Replacements in a minibinder against translation initiation factor IF-3

The target is bacterial translation initiation factor IF-3.

Target sequence: MEKRYRVNWQIRAKDVRVIDPDGKQIGIMPLREALRKAEEYGLDLVEVAPNADPPVCRIMDYGKFKYIQSKKAQEAKRKQHAATQIKEIKLRPSTDEHDLQIKLRKIKEFLGDGHKTKVRIIFRGRELAHKEVGEGLMQRILQEVSGIGKPDYQPKFEGRQIVVMLSPLSSKG

Starting binder sequence: SSSVDEFGEELKSKIKDPKNQEIFDAIFATTVIMAYMIIKDEDGDDVSSEEMDRRQIEKMRPFMEELEKELNQ

Every structure and effect described here is a computational prediction rather than a measurement.

Round 1 makes the binder replacements A26E+T31Q, and computed binding is essentially unchanged. E26 keeps the alanine's contact with target A49 and adds a salt bridge to target K3, while Q31 hydrogen bonds to target R58 as the threonine does. The added charge pair brings no net benefit, and the starting design remains the current lead.

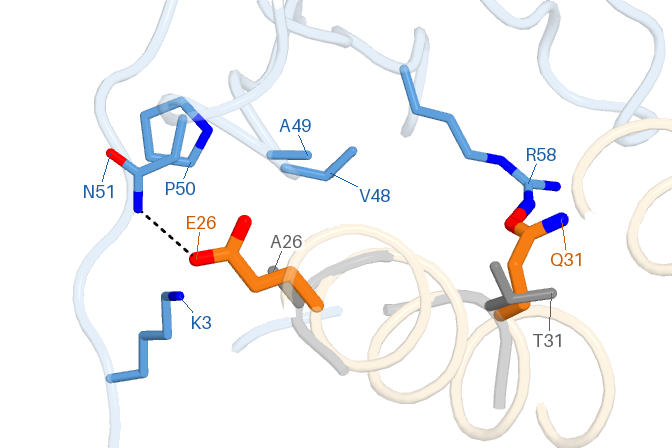
A26E+T31Q near target K3, A49 and R58, with old side chains gray, new ones orange and target residues blue. These views use one predicted model apiece and draw its polar contacts as dashes; only those that persist from model to model count as bonds in the text.

Round 2 tries I23E, which is predicted to be harmless but no improvement. Both side chains rest against target A52, suggesting that this contact does not require a large hydrophobic residue. The replacement is not kept.

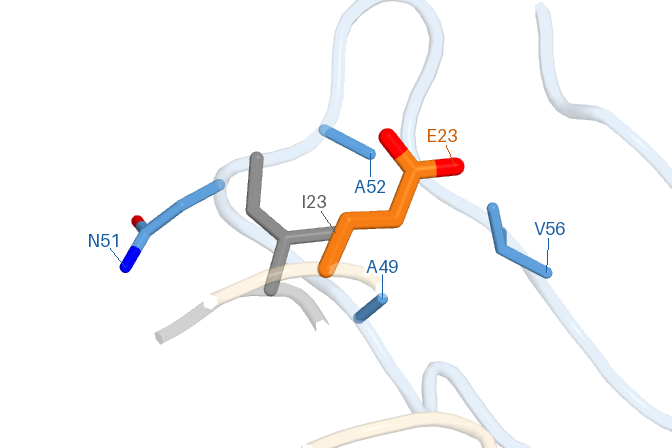
I23E beside target N51 and A52.

In round 3, E22A+A26M is expected to leave affinity about the same. Binder position 22 gives up a glancing contact with target N51, while M26 reaches that residue and still meets target A49. The changes may offset each other or simply matter little, and neither is retained.

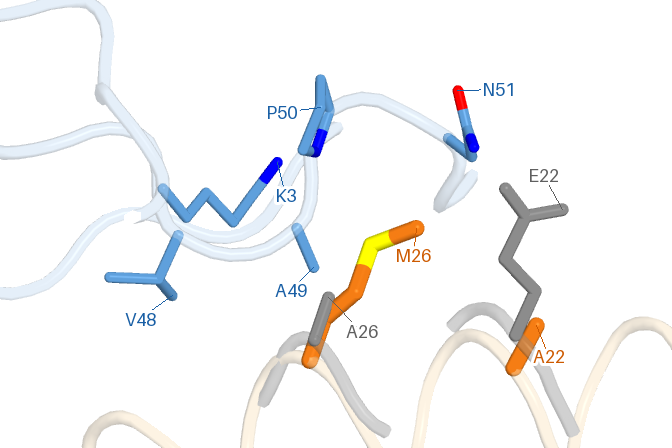
E22A+A26M near target A49 and N51.

Round 4 introduces A26P+M37V, which is predicted to destabilize the complex severely and is discarded. In the current lead, A26 touches target A49, and M37 lies against target K64 and F65. The variant cannot be placed reliably. Proline probably disrupts the binder's second helix, which carries most of the interface, although its effect is not isolated.

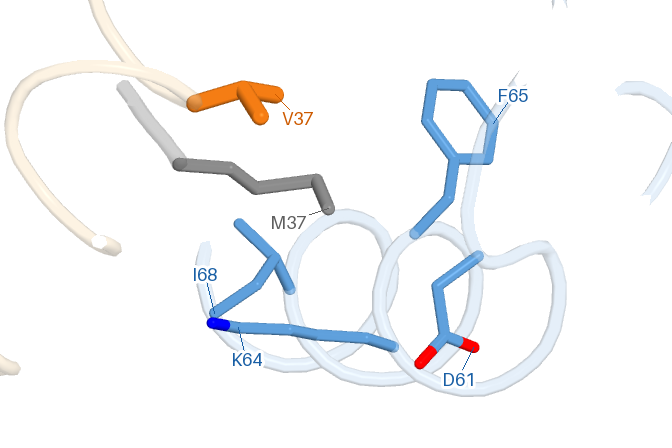
M37V overlaid on the current lead's pose, near target K64, F65 and I68.

With I27L+T30Y+T31D+I38M in round 5, computed binding goes down sharply, and the set is dropped. No dependable binding mode emerges. Originally, binder I27 meets target A49 and V56, T30 sits against target Y5, V48 and F65, T31 bonds to target R58, and I38 grazes target P21 and D22. Crowding by the bulky tyrosine is one plausible cause.

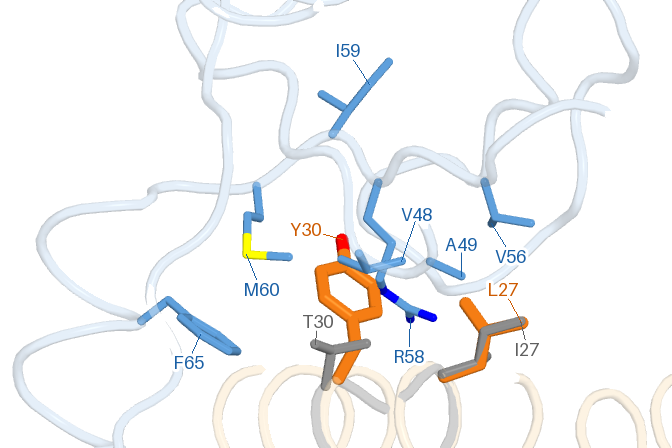
T30Y and I27L overlaid on the current lead's pose, near target V48, V56 and F65.

Round 6 tests I33L+E70D, which is predicted to weaken binding and is set aside. L33 keeps target F65 and Q69 but exchanges I68 for K72. The shorter D70 hardly reaches target R17, losing the glutamate's salt bridge. Either altered packing or reduced reach could be responsible.

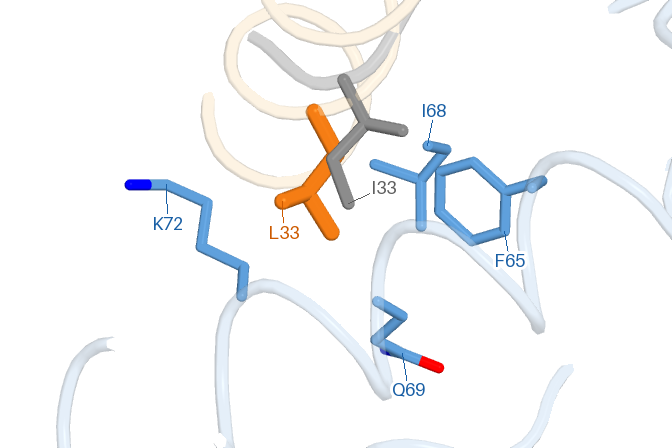
I33L among target F65, I68, Q69 and K72.

S3A+E70Q, in round 7, is predicted to be neutral and is not adopted. Binder position 3 has no lasting target contact in either form. Q70 trades the salt bridge with target R17 for a hydrogen bond to target Q25, so that bridge appears replaceable.

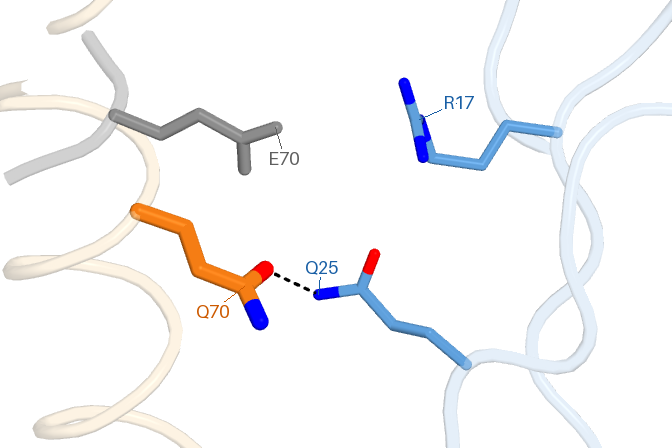
E70Q beside target R17 and Q25.

Round 8 combines E22D+I23L+M34D+F63A and is expected to reduce affinity greatly, so the current lead stands. The variant has no trustworthy placement. Before the change, binder M34 contacts target P21 and M60, and F63 contacts target I19 and Q25. Putting a charged aspartate against nonpolar residues is a likely cost, but the other replacements may contribute.

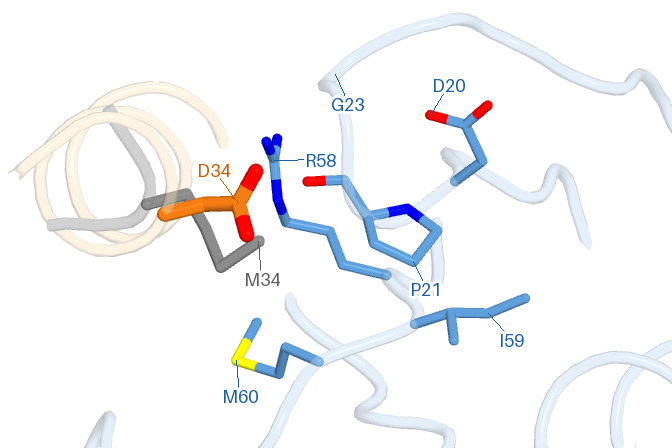
M34D overlaid on the current lead's pose, near target P21, R58 and M60.

Round 9 tries I23T, which is predicted to strengthen binding and joins the current lead. Threonine is branched like isoleucine but smaller and more polar, which may suit a site beside a target loop. Both touch target A52, however, so the contacts do not explain the gain.

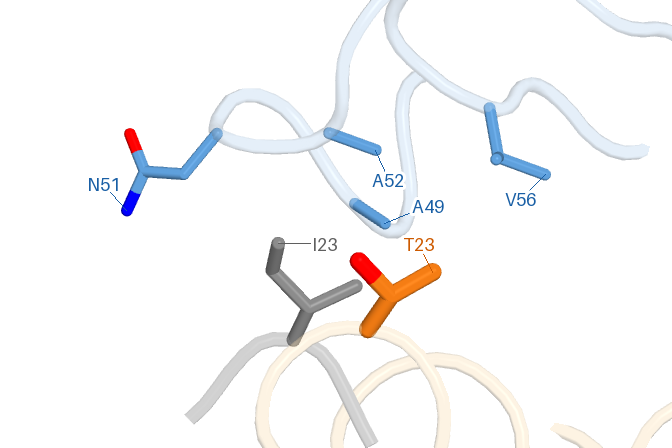
I23T beside target N51 and A52.

In round 10, M34A is predicted to be harmful. In the current lead, M34 lies against target R58 and M60, whereas alanine reaches only R58. Elsewhere, binder I27 and F63 pick up contacts, and E70 loses a hydrogen bond to target Q25. Methionine's long nonpolar chain seems to fill this space better, and it stays.

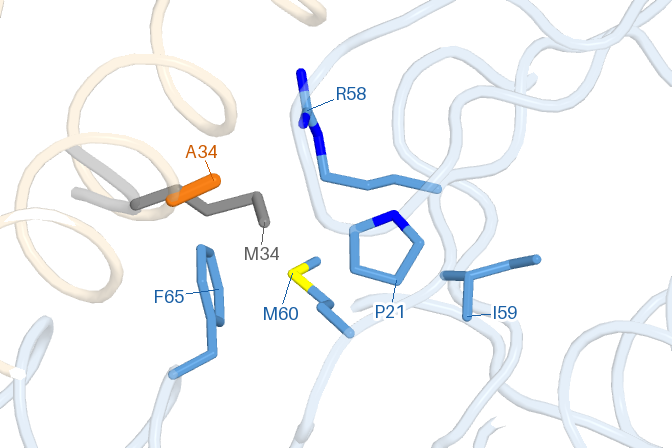
M34A facing target R58 and M60.

Round 11 introduces T30M+I33W, and computed binding goes down steeply. The variant lacks a credible docked structure and is discarded. Binder T30 and I33 both press on target F65, with I33 also meeting target I68 and Q69, so enlarging both plausibly keeps the helix from seating.

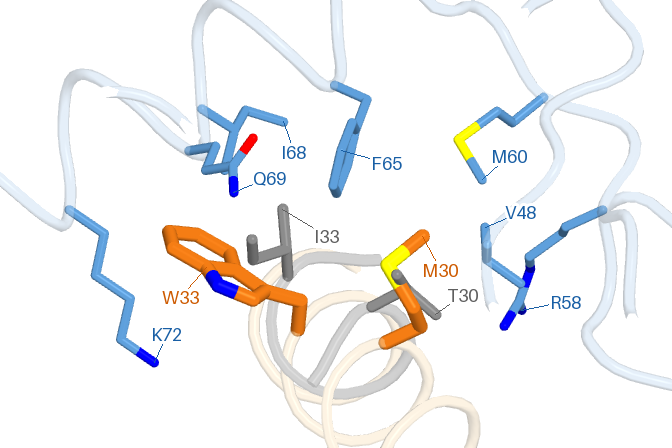
T30M+I33W near target V48, F65 and I68.

Y36K, in round 12, is expected to reduce affinity and is not kept. The binder's tyrosine leans on target I68, which lysine only brushes. A broad aromatic ring probably covers this hydrophobic side chain better than a flexible, charged chain can.

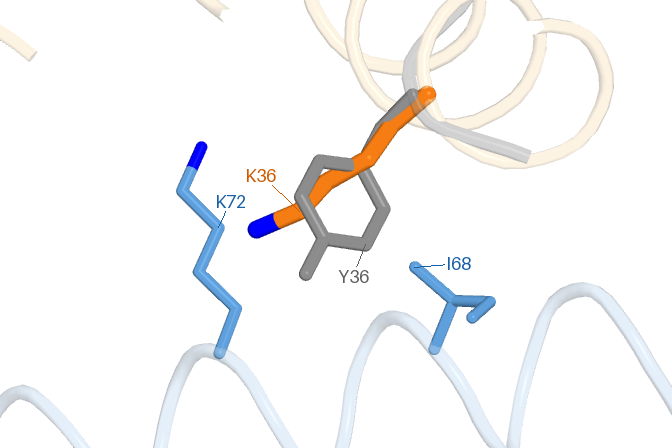
Y36K beside target I68 and K72.

Round 13 tests T30L, which is predicted to destabilize the complex greatly and is rejected. This replacement alone is enough to leave the binding mode unresolved. Leucine's chemistry should suit target Y5, V48 and F65, so its size or shape is the likelier problem, consistent with the variants carrying tyrosine or methionine here.

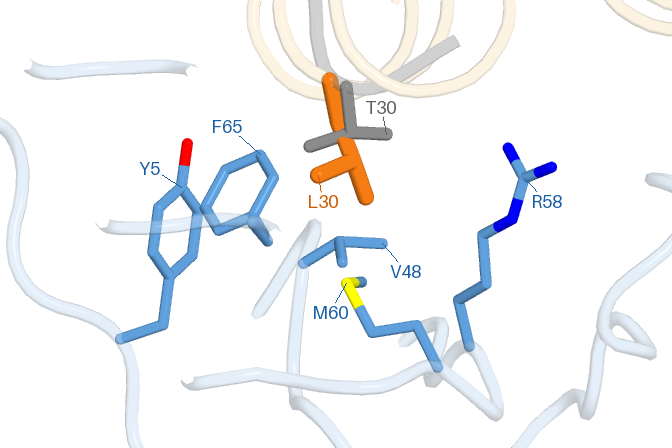
T30L among target Y5, V48 and F65.

In round 14, T30V+M37I is predicted to stabilize the complex, and both replacements are carried forward. V30 keeps target Y5, V48 and F65, with a methyl in place of threonine's hydroxyl, which may suit a tight, largely nonpolar site. I37 retains target K64 and I68 but leaves F65, which binder M34 now contacts. Binder I27 and F63 gain packing, while T31 loses its hydrogen bond to target R58. Neither replacement can be credited alone.

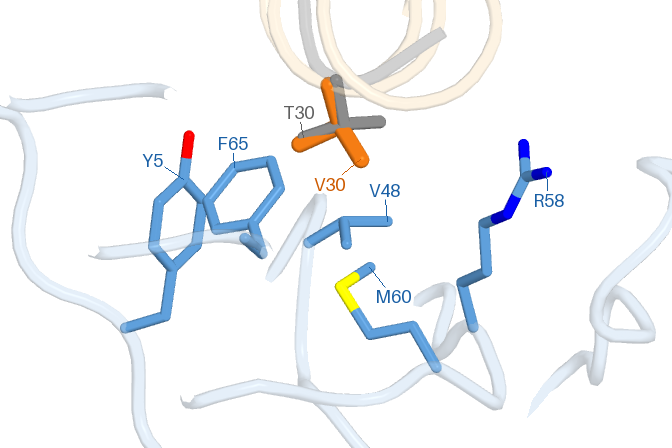
T30V among target Y5, V48, M60 and F65.

Round 15 makes K19N+I27K, which is predicted to weaken binding drastically and is dropped. No reliable complex is obtained. Binder K19 only skims target N51, whereas I27 covers target A49 and V56, so a charge on that hydrophobic patch is the more probable cause.

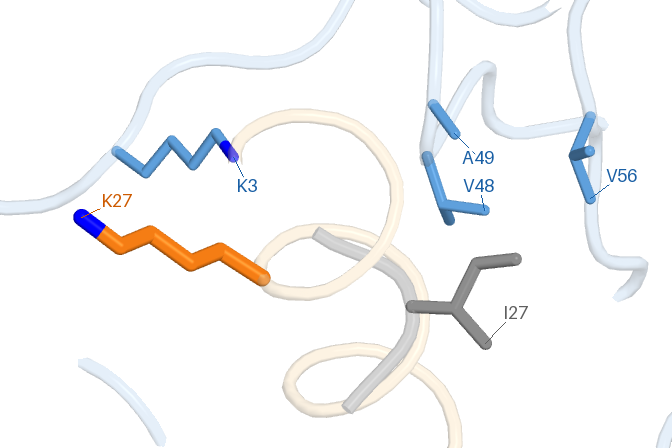
I27K overlaid on the current lead's pose, near target A49 and V56.

With D45E+S49E in round 16, computed binding goes up, and the pair enters the current lead. Binder position 45, in a loop, makes no persistent target contact before or after. In the third helix, E49 forms a salt bridge with target K79 where serine has no steady partner, which likely accounts for the gain.

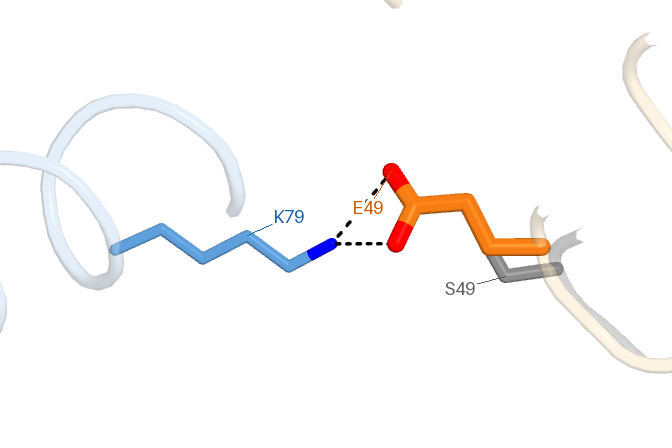
S49E beside target K79.

Round 17 combines V4L+K14Q+F63S+E70L, which is expected to enhance affinity and is adopted. Binder positions 4 and 14 stay off the interface. S63 touches target G23 instead of I19 and Q25, and L70 swaps a hydrogen bond to target Q25 for packing against R17. Binder I27 and E66 take up target I19 and Q25, respectively, and V30 gains target M60. The binder may be settling closer, but individual contributions are unresolved.

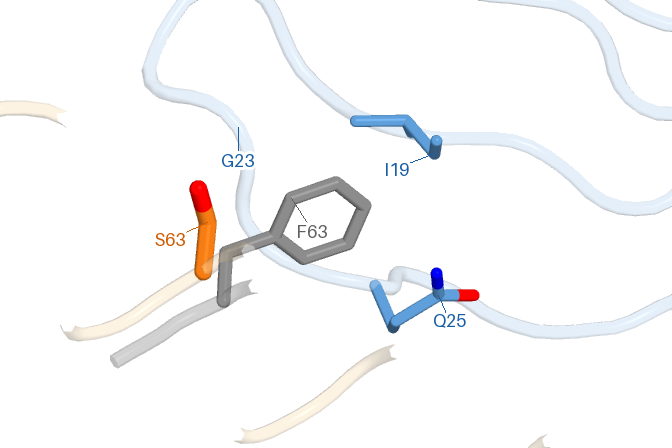
F63S near target I19, G23 and Q25.

In round 18, D41H+L70E is predicted to be very harmful and is not retained. The variant cannot be positioned with confidence. Histidine removes the negative charge that pairs with target K64, and glutamate replaces the leucine lying against target R17. Earlier leads tolerate E70, which points toward D41H, although L70 may matter more once F63 is gone.

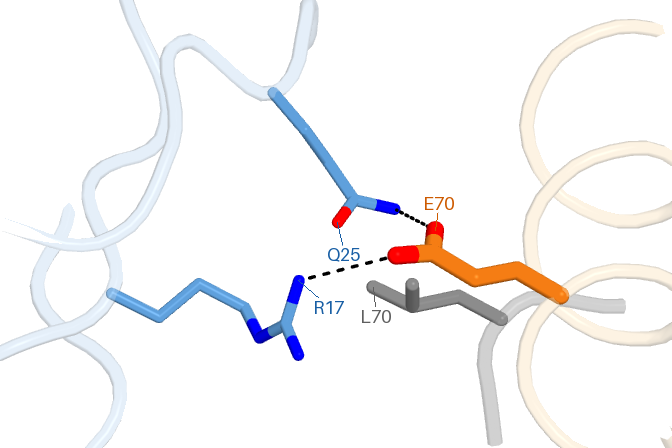
L70E beside target R17 and Q25.

The best design is the one from round 17, carrying V4L+K14Q+I23T+T30V+M37I+D45E+S49E+F63S+E70L. It is predicted to bind far better than the starting design, with a confidently modelled interface.

Final binder sequence: SSSLDEFGEELKSQIKDPKNQETFDAIFAVTVIMAYIIIKDEDGEDVSEEEMDRRQIEKMRPSMEELEKLLNQ

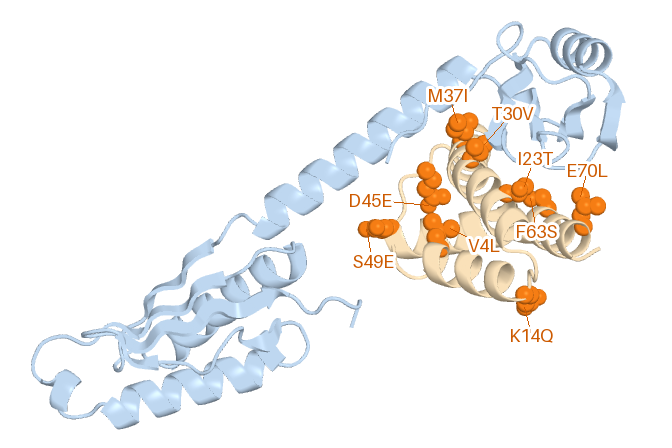
The final complex, with the target pale blue, the binder pale orange and side chains that differ from the start as orange spheres.

Against this target, the predictions favor a binder helix with a closely fitted nonpolar face. Position 30 suits a small branched residue, valine or threonine, against target Y5, V48 and F65. Around it, binder I27 covers target I19, A49 and V56, the long M34 reaches target R58, M60 and F65, and I33, the aromatic Y36 and I37 surround target I68. Threonine is preferred at binder position 23. Farther out, the favored design pairs acidic D41 and E49 with target K64 and K79, and combines a small S63 with a nonpolar L70, although these preferences come from grouped replacements.

The predictions argue most directly against leucine at binder position 30, alanine at 34 and lysine at 36. Combined replacements also caution against other bulky residues at 30 or 33, charges at 27 or 34, proline within the contact helix and loss of the acid at 41.